Interviewer: The target is a DUF7689 domain-containing protein from Mycobacterium.

Target sequence: MTYVDYPIDRLMSGPYSLGPRPGRYGYRAGTRGRIAEAMLETALPVLKRINYRIVLPKTEQYNCIAWAAGDQTRWWHPFAARAAGRRCAAHGLPDHCFWPLADYAHSMTTYIAAFETVGYRLCAFDPSPEPGIEKIALYQWPDLDGCSHAARQLPSGVWVSKVNDLPGIAHLRPSDLEGKQGYGQVVEYMFRRRPL

Starting nanobody, numbered sequentially along the chain: QVQLVESGGGLVQAGGSLRLSCAASGFTFSKYRMYWYRQAPGKEREWVAAISATGRLTRYADSVKGRFTISRDNAKNTVYLQMNSLKPEDTAVYYCNVKDVRSPDEIYNYWGQGTQVTVSA

Predicted complex (target, then binder):
Amino acid sequence: MTYVDYPIDRLMSGPYSLGPRPGRYGYRAGTRGRIAEAMLETALPVLKRINYRIVLPKTEQYNCIAWAAGDQTRWWHPFAARAAGRRCAAHGLPDHCFWPLADYAHSMTTYIAAFETVGYRLCAFDPSPEPGIEKIALYQWPDLDGCSHAARQLPSGVWVSKVNDLPGIAHLRPSDLEGKQGYGQVVEYMFRRRPL
Amino acid sequence: QVQLVESGGGLVQAGGSLRLSCAASGFTFSKYRMYWYRQAPGKEREWVAAISATGRLTRYADSVKGRFTISRDNAKNTVYLQMNSLKPEDTAVYYCNVKDVRSPDEIYNYWGQGTQVTVSA
């Protein structure tokens, strides 16, 4: 049994708002909520300083890259292309790992190309929501090539980030997760038309 | 109206250096990725380098990695290409480019007039 503050479909329309956070401003989380917050804030300390909500359950089925691609059934990682899913376990990855390209370089160029396979294109550096458009934000550590994290914008304009195998969180801005205690820096945005 | 004006080209000996500049106007420069392309005589225009809107991400064609450096100054609406260890093969007209990606399927390219770079043996 996994915990969320509320279902993610609450963020699919209307003015963007996160509502009351459990355990803040007199709002109470149950025991599972407190455990989920502790796990998240240990793994991603920036969360102690931002307004966020838990909106995706803890799962090993997909990571942040898969979430941004719209895939909640596979763990997206370049090593999946090097070998079948069984080789991914040798690198500490789930057996259901996937990569959409033959090129398995861990580089931002390769991650951008991977997102292009599902219809994303590089766009202006502008996180503002646009009707009928789905955006993702790509993060990178300043000194390391490759994508450290990807977040996906919901129709409300709120952003959702999956944190490895931990719960996914809603947050107001991509910049909320920047810094040493977060995921480095947002370096690109990509967009695609939302499916009908 | 989008305008891109390149400068800094010239004649240089092999092993030498040049710095190209591209002054941009008519759009919100700090929101857009910038590109350098080049076209040698009798060849198709080829991509050379790209820099993200914030300058945080740079990318290079394999033929220029380690020799060329793209940079930008968003306060001056200018993108630069520092070209070191120049080779005769780098001889080309160099173009500044911006892409206005209005939708995933609707991309408009804007080009400068180009600046000639000639590398003699």
């Amino acid at each position: 049994m996994t915990y969320v503050d509320y279902p993610i479909d609450r963020l699919m329309s209307g003015p963007y708002s996160l509502g009351p956070r459990p355990g803040r401003y007199g709002y109470r989380a149950g025991t599972r909520g407190r455990i989920a917050e502790a796990m998240l804030e240990t793994a991603l300390p920036v969360l102690k300083r931002i307004n966020y909500r838990i909106v995706l359950p803890k799962t090993e089925q997909y990571n942040c890259i898969a979430w941004a691609a719209g895939d909640q059934t596979r763990w997206w990682h370049p090593f999946a292309a090097r070998a079948a899913g069984r080789r991914c376990a040798a690198h500490g990855l789930p057996d259901h790992c996937f990569w959409p390209l033959a090129d398995y370089a861990h580089s931002m160029t390769t991650y951008i190309a991977a997102f292009e396979t599902v219809g994303y294109r590089l766009c202006a550096f502008d996180p503002s929501p646009e009707p009928g458009i789905e955006k993702i934000a790509l993060y990178q550590w300043p000194d390391l090539d490759g994508c450290s994290h990807a977040a996906r914008q919901l129709p409300s304009g709120v952003w959702v980030s999956k944190v490895n195998d931990l719960p996914g969180i809603a947050h107001l801005r991509p910049s909320d997760l920047e810094g040493k205690q977060g995921y480095g820096q947002v370096v690109e945005y990509m967009f695609r038309r939302r499916p009908l | 109206q989008v305008q891109l004006v390149e400068s800094g080209g010239g004649l240089v000996q092999a092993g030498g250096s040049l710095r190209l500049s591209c002054a941009a106007s008519g759009f919100t420069f700090s929101k857009y990725r910038m590109y350098w392309y080049r076209q040698a005589p009798g060849k198709e225009r080829e991509w050379v380098a790209a820099i993200s809107a914030t300058g945080r991400l740079t990318r290079y064609a394999d033929s220029v990695k380690g020799r060329f450096t793209i940079s930008r100054d968003n306060a001056k609406n200018t993108v630069y290409l520092q070209m070191n260890s120049l080779k005769p093969e780098d001889t080309a007209v160099y173009y500044c480019n911006v892409k206005d990606v209005r939708s995933p399927d609707e991309i408009y390219n804007y080009w400068g007039q180009g600046t000639q770079v000639t590398v003699s043996a």

Designer: All structures and binding effects here are computed predictions, not measurements.

Interviewer: Would the CDR3 substitutions Val101Thr and Pro104Glu hurt how this binder sticks to the target?

Designer: Yes, they're predicted to hurt badly. In the parent, Val101 rests on the target's Phe191, and Pro104 nestles against its Ile133, Phe191, Arg192 and Arg193. The mutant has no reliable binding pose. Trading a rigid, nonpolar ring for a flexible acid may spoil that fit, though this mutant can't separate the substitutions.

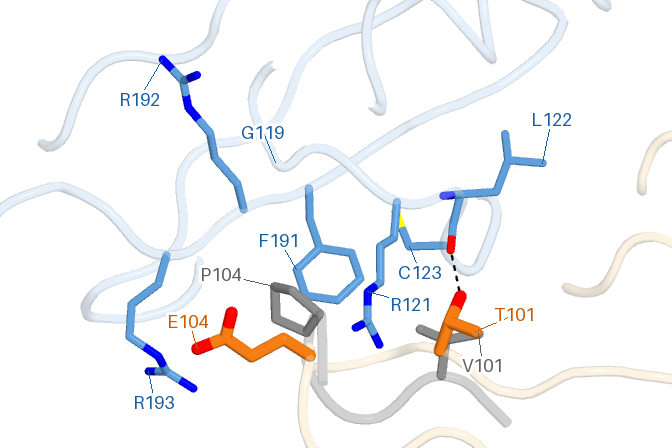
Val101Thr and Pro104Glu near target Phe191, Arg192 and Arg193, with old side chains gray, new ones orange and target residues blue. In every panel, a dashed line is a polar contact in that particular model; the text follows the consensus of the predictions, so the two can differ.

Interviewer: Would you expect Arg33Leu, in CDR1, to loosen the binder's hold?

Designer: Yes, the predicted hold loosens sharply. Arg33 lies against the target's Leu122, hydrogen-bonds to its Cys123 backbone and forms a salt bridge with its Glu188. Leucine offers neither polar interaction, which probably explains why no convincing complex emerges.

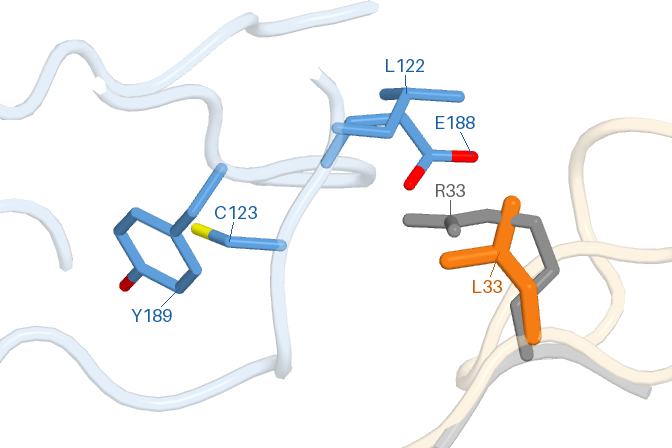
Arg33Leu with target Leu122, Cys123 and Glu188.

Interviewer: Is a mutant with Val101Thr and Asp105Glu, both in CDR3, expected to keep, gain or lose binding?

Designer: It's likely to gain binding, and becomes the parent. Threonine, branched like valine, still meets the target's Phe191, and glutamate preserves the salt bridge to its Arg193. The longer acid may reach more comfortably, but the partners are unchanged and neither substitution can take sole credit.

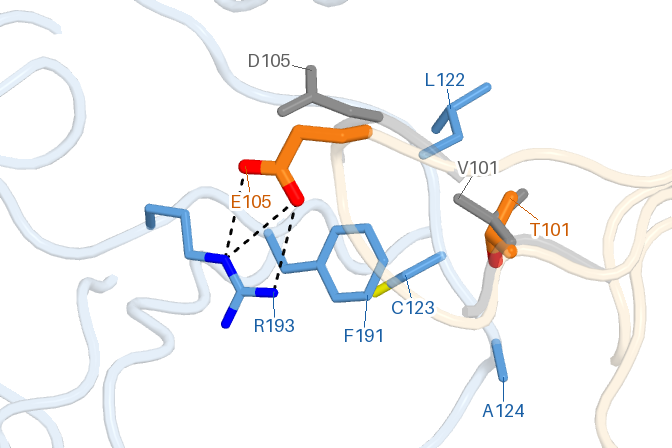
Val101Thr and Asp105Glu with target Phe191 and Arg193.

Interviewer: Imagine changing only Arg59Lys, in CDR2. How would affinity compare with the parent's?

Designer: Predicted affinity is roughly unchanged, so the parent stays. Arginine only grazes the target's Thr109 and Leu122, while lysine just brushes Thr109. Swapping one positive side chain for another seems to matter little at this fringe.

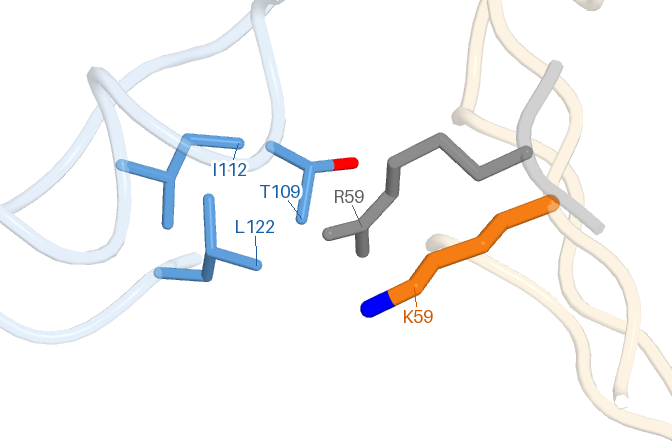
Arg59Lys with target Thr109, Ile112 and Leu122.

Interviewer: Would Leu57Phe in CDR2, together with Thr101Ile in CDR3, hurt binding?

Designer: Yes, a large loss is predicted, with no dependable pose. Leu57 fits between the target's helical Met108 and its strand residues Val187 and Glu188, while Thr101 sits on its Phe191. Both replacements are bulkier and might crowd those sites, but either could be responsible.

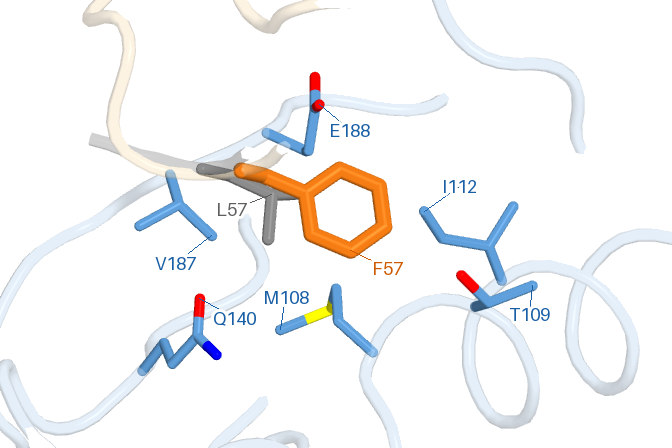
Leu57Phe with target Met108, Val187 and Glu188.

Interviewer: Would you expect Ser52Tyr in CDR2 and Pro104Leu in CDR3 to loosen the hold?

Designer: Yes, it loosens greatly in the prediction, and the binder's placement becomes uncertain. Little Ser52 skims the target's Val187 and Glu188, where tyrosine may lack room. Leucine keeps position 104 nonpolar but gives up the ring that fits against target Ile133, Phe191 and Arg192.

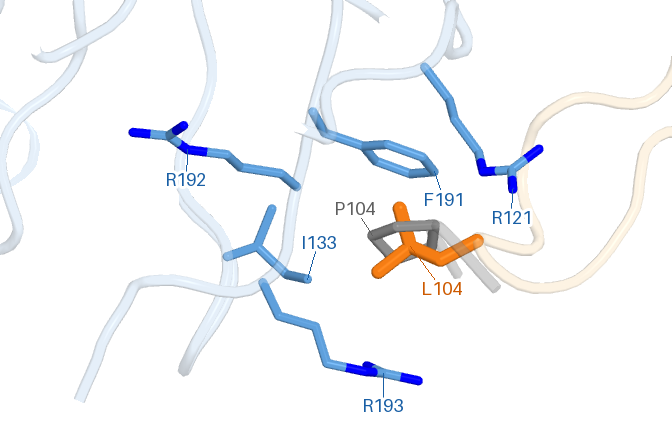
Pro104Leu with target Ile133, Phe191 and Arg192.

Interviewer: Should Thr54Lys, in CDR2, keep, gain or lose binding?

Designer: It's likely to gain, and lysine is carried forward. Both side chains lean on Phe125, in a target loop. Lysine's long, flexible carbon chain might cover that ring better while leaving its charge in water, though no new contact accounts for the gain.

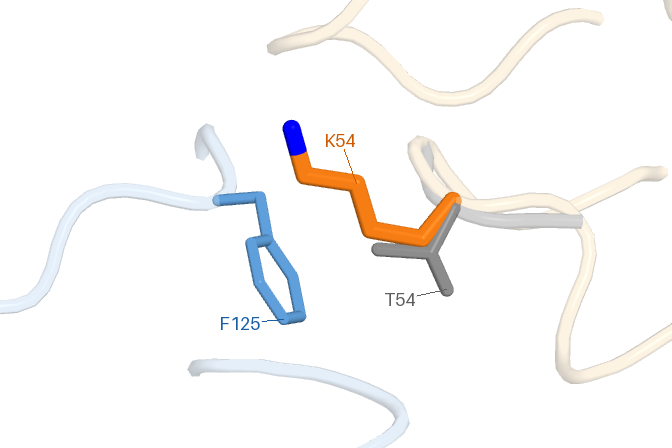
Thr54Lys with target Phe125.

Interviewer: Suppose the parent acquires Ser52Lys in CDR2 and Thr101Ser in CDR3. How does affinity compare?

Designer: Predicted affinity is much lower, and no trustworthy pose remains. Lysine could in principle pair with the target's nearby Glu188, but it needs far more space than Ser52. Serine at 101 removes a methyl group beside target Phe191. Crowding, lost packing or both could be at work.

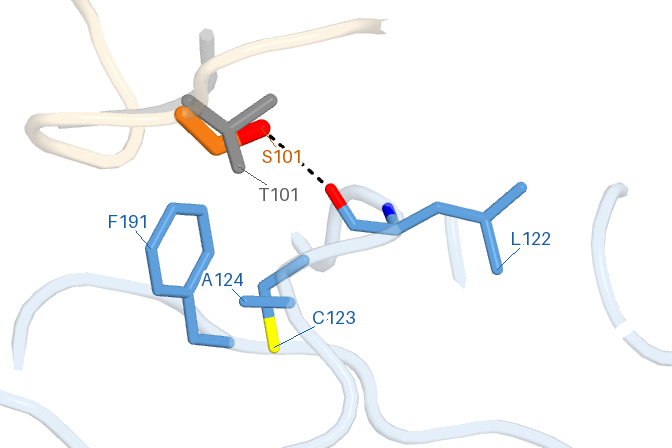
Thr101Ser with target Leu122 and Phe191.

Interviewer: Would Ser103Glu and Pro104Phe, neighbors in CDR3, hurt how the binder sticks?

Designer: Yes, they're predicted to hurt severely. Ser103 makes only glancing contact with the target's Phe191 and Arg193. An acid near that arginine and an aromatic ring near that phenylalanine sound attractive, yet the mutant finds no clear docking position. Losing proline's compact shape may outweigh both, although its effect isn't isolated here.

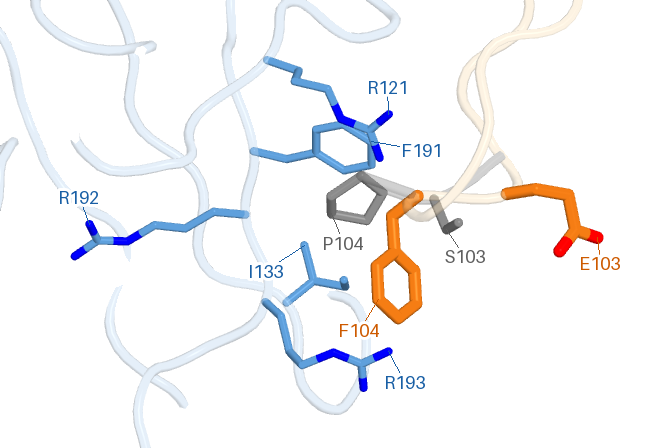
Ser103Glu and Pro104Phe with target Ile133, Phe191 and Arg193.

Interviewer: Would you expect Pro104Met alone to loosen the hold?

Designer: Yes, the modelled hold is far weaker. Methionine still touches the target's Phe191 and Arg192 but misses Ile133, and the binder's Thr101 loses its packing on Phe191 too. That suggests proline both fills its own site and, by restricting the backbone, holds the rest of CDR3 in place.

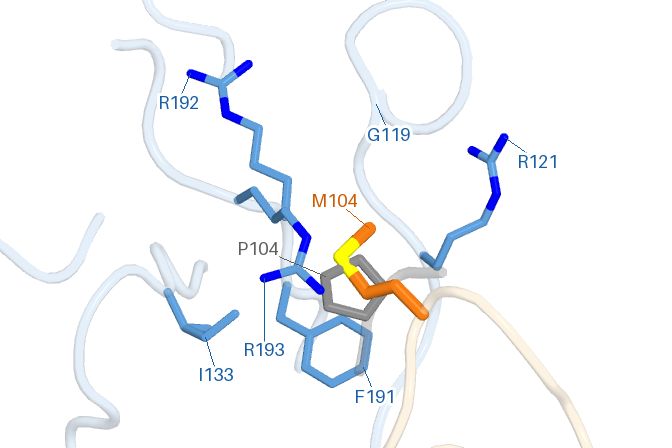
Pro104Met with target Ile133, Phe191 and Arg192.

Interviewer: With Ser103Tyr and Glu105Ser in CDR3, is binding expected to be kept, gained or lost?

Designer: Much of it is likely to be lost, with no credible pose left. Serine can't reproduce Glu105's salt bridge to the target's Arg193, and tyrosine adds bulk where Ser103 only skirts target Phe191 and Arg193. Either could plausibly unsettle the loop.

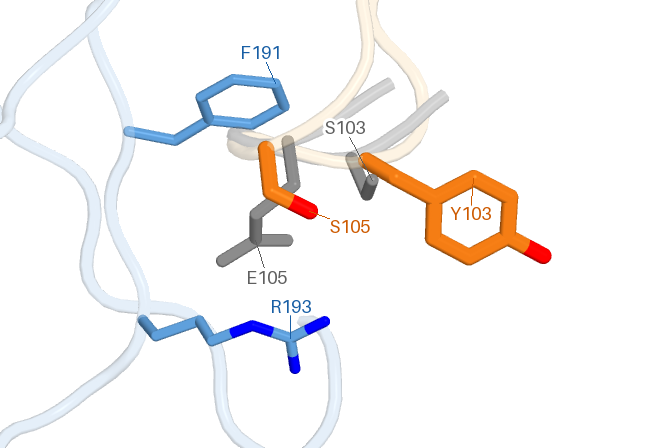
Ser103Tyr and Glu105Ser with target Phe191 and Arg193.

Interviewer: Picture a version differing only by Leu57Gln, in CDR2. How would its affinity compare?

Designer: It's predicted to be lower than the parent's. Glutamine keeps contact with the target's Met108 and Val187 but loses leucine's packing against Glu188. A polar amide is probably a poorer match for this largely greasy spot.

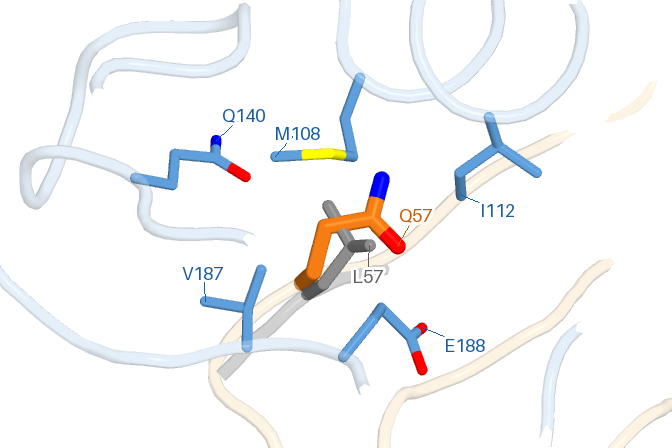
Leu57Gln with target Met108, Val187 and Glu188.

Interviewer: Would Lys54His, also in CDR2, hurt binding?

Designer: Yes, it's predicted to hurt. Histidine lies on the target's Phe125 just as lysine does, so the contacts don't explain the drop. Lysine's reach or more dependable positive charge may matter, and setting a ring against a ring evidently guarantees nothing.

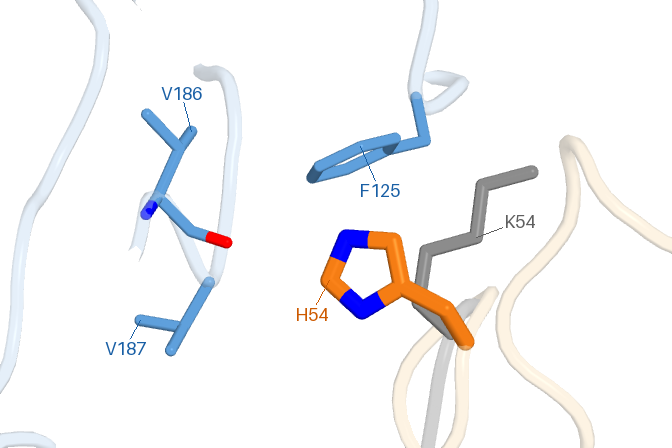
Lys54His with target Phe125, Val186 and Val187.

Interviewer: Would you expect Arg56Lys in CDR2 with Pro104Ala in CDR3 to loosen the hold?

Designer: Yes, it's predicted to loosen drastically, leaving no settled pose. Arg56 forms a salt bridge with the target's Glu178, packs along its Gln185 and Val187, and hydrogen-bonds to its Val186 backbone. Lysine keeps the charge but lacks arginine's broad, hydrogen-bonding tip. Alanine also removes the proline ring, so the loss can't be pinned on Arg56Lys.

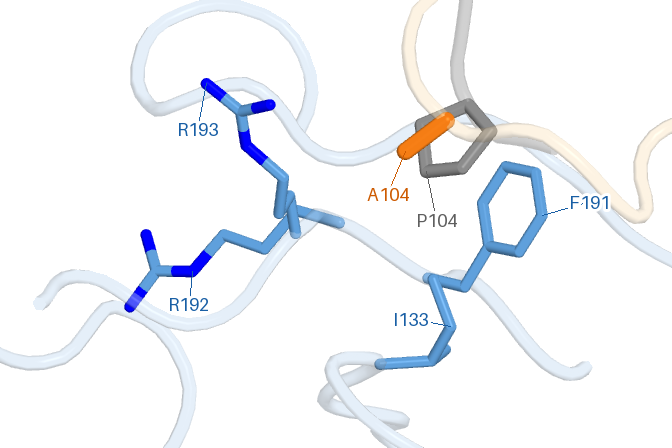
Pro104Ala with target Ile133, Phe191 and Arg192.

Interviewer: Should Tyr32Arg in CDR1 plus Lys99Glu in CDR3 keep, gain or lose binding?

Designer: The mutant is likely to gain binding, and it becomes the parent. Arginine rests on the target's Ala124 as tyrosine does, and neither residue at 99 touches the target consistently. The binder's Arg33 even loses its hydrogen bond to the target's Cys123 backbone. The contacts don't explain the gain, which might come from the new charges steadying the binder's own loops.

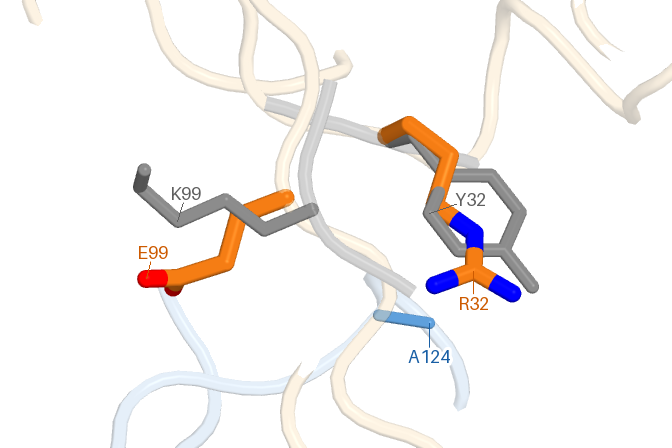
Tyr32Arg and Lys99Glu with target Ala124.

Interviewer: Imagine Leu57Val in CDR2 combined with Thr101Glu in CDR3. How would affinity compare?

Designer: Expected affinity is far lower, and the pose is unresolved. Valine may be too short to span the target's Met108, Val187 and Glu188. Thr101 only lightly touches target Leu122 and Phe191 in this parent, but glutamate would put a charge beside those nonpolar residues. Their separate effects are unknown.

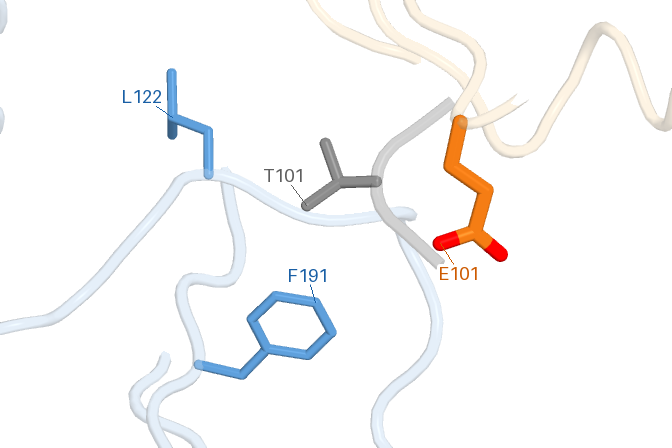
Thr101Glu, overlaid on the earlier design's pose, with target Leu122 and Phe191.

Interviewer: Would Leu57Tyr by itself hurt how the binder sticks?

Designer: Yes, it's predicted to hurt. Tyrosine still packs on the target's Met108 and Val187 and adds hydrogen bonds to its Thr109, including the backbone. The binder's Arg33 also regains its bond to target Cys123 and packs on Glu188. However, position 57 loses Glu188, and the binder's Arg56 slips off Val187. Leucine's fit seems to be worth more than the added bonds.

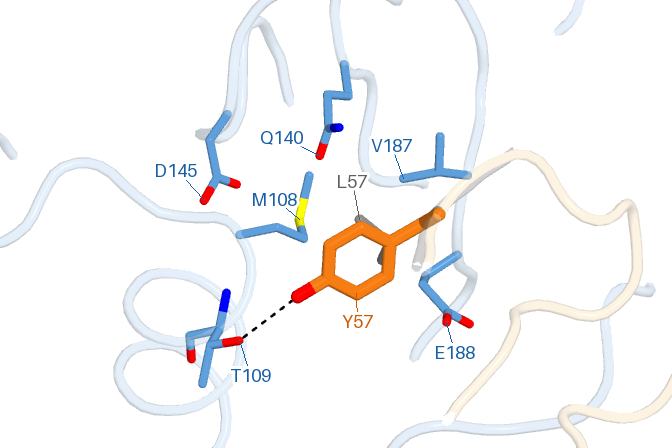
Leu57Tyr with target Met108, Thr109, Val187 and Glu188.

Interviewer: Would you expect Arg33Phe, in CDR1, to loosen the hold?

Designer: Yes, the computed hold weakens greatly, with no well-defined pose. Phenylalanine might cover the target's Leu122, but it can't replace the salt bridge to Glu188. Leucine fares similarly here, which points to a need for arginine's charged tip.

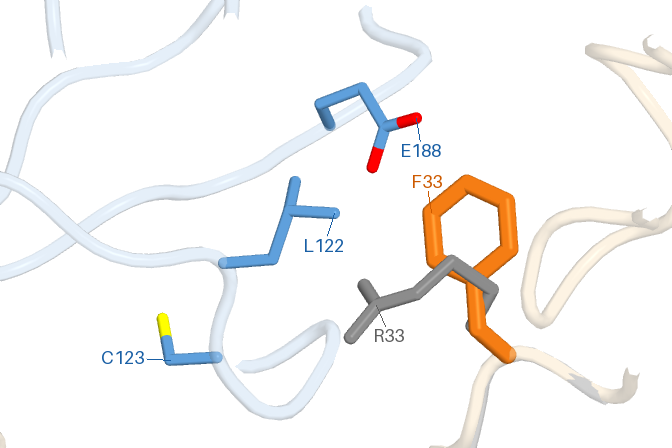
Arg33Phe with target Leu122, Cys123 and Glu188.

Interviewer: Which design comes out best overall?

Designer: The one carrying Tyr32Arg, Thr54Lys, Lys99Glu, Val101Thr and Asp105Glu. It's predicted to bind far better than the starting nanobody, with a confidently modelled interface.

Its sequence: QVQLVESGGGLVQAGGSLRLSCAASGFTFSKRRMYWYRQAPGKEREWVAAISAKGRLTRYADSVKGRFTISRDNAKNTVYLQMNSLKPEDTAVYYCNVEDTRSPEEIYNYWGQGTQVTVSA

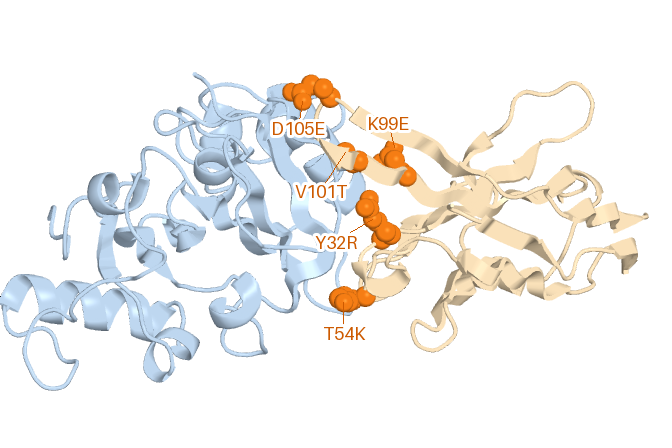
The whole final complex, with the target pale blue, the binder pale orange and side chains that differ from the start as orange spheres.

Interviewer: What does this target want from a binder?

Designer: The predictions favor close packing flanked by complementary charges. In CDR1, that means Arg33 against the target's Leu122 and paired with its Glu188. The binder's Lys31, never varied, pairs with target Asp126 and makes a backbone hydrogen bond with Phe125. Arg32, on target Ala124, is favored together with Glu99.

In CDR2, Ala53 and Lys54 cover the target's Phe125, with lysine preferred over threonine or histidine. Arg56 links target Glu178 to the strand around Val186, and the medium-sized, nonpolar Leu57 suits target Met108, Val187 and Glu188. Position 59 accepts arginine or lysine.

In CDR3, the predictions favor Pro104 against the target's Ile133, Phe191 and Arg192, and an acid at 105 facing its Arg193, best as glutamate alongside Thr101.

They argue against replacing Pro104, making position 33 nonpolar, or putting glutamine or tyrosine at 57. Larger residues at 52 and 103 also look risky, though they appear only alongside other substitutions. Above all, the predictions favor preserving the existing fit over adding bulk or hydrogen bonds that disturb it.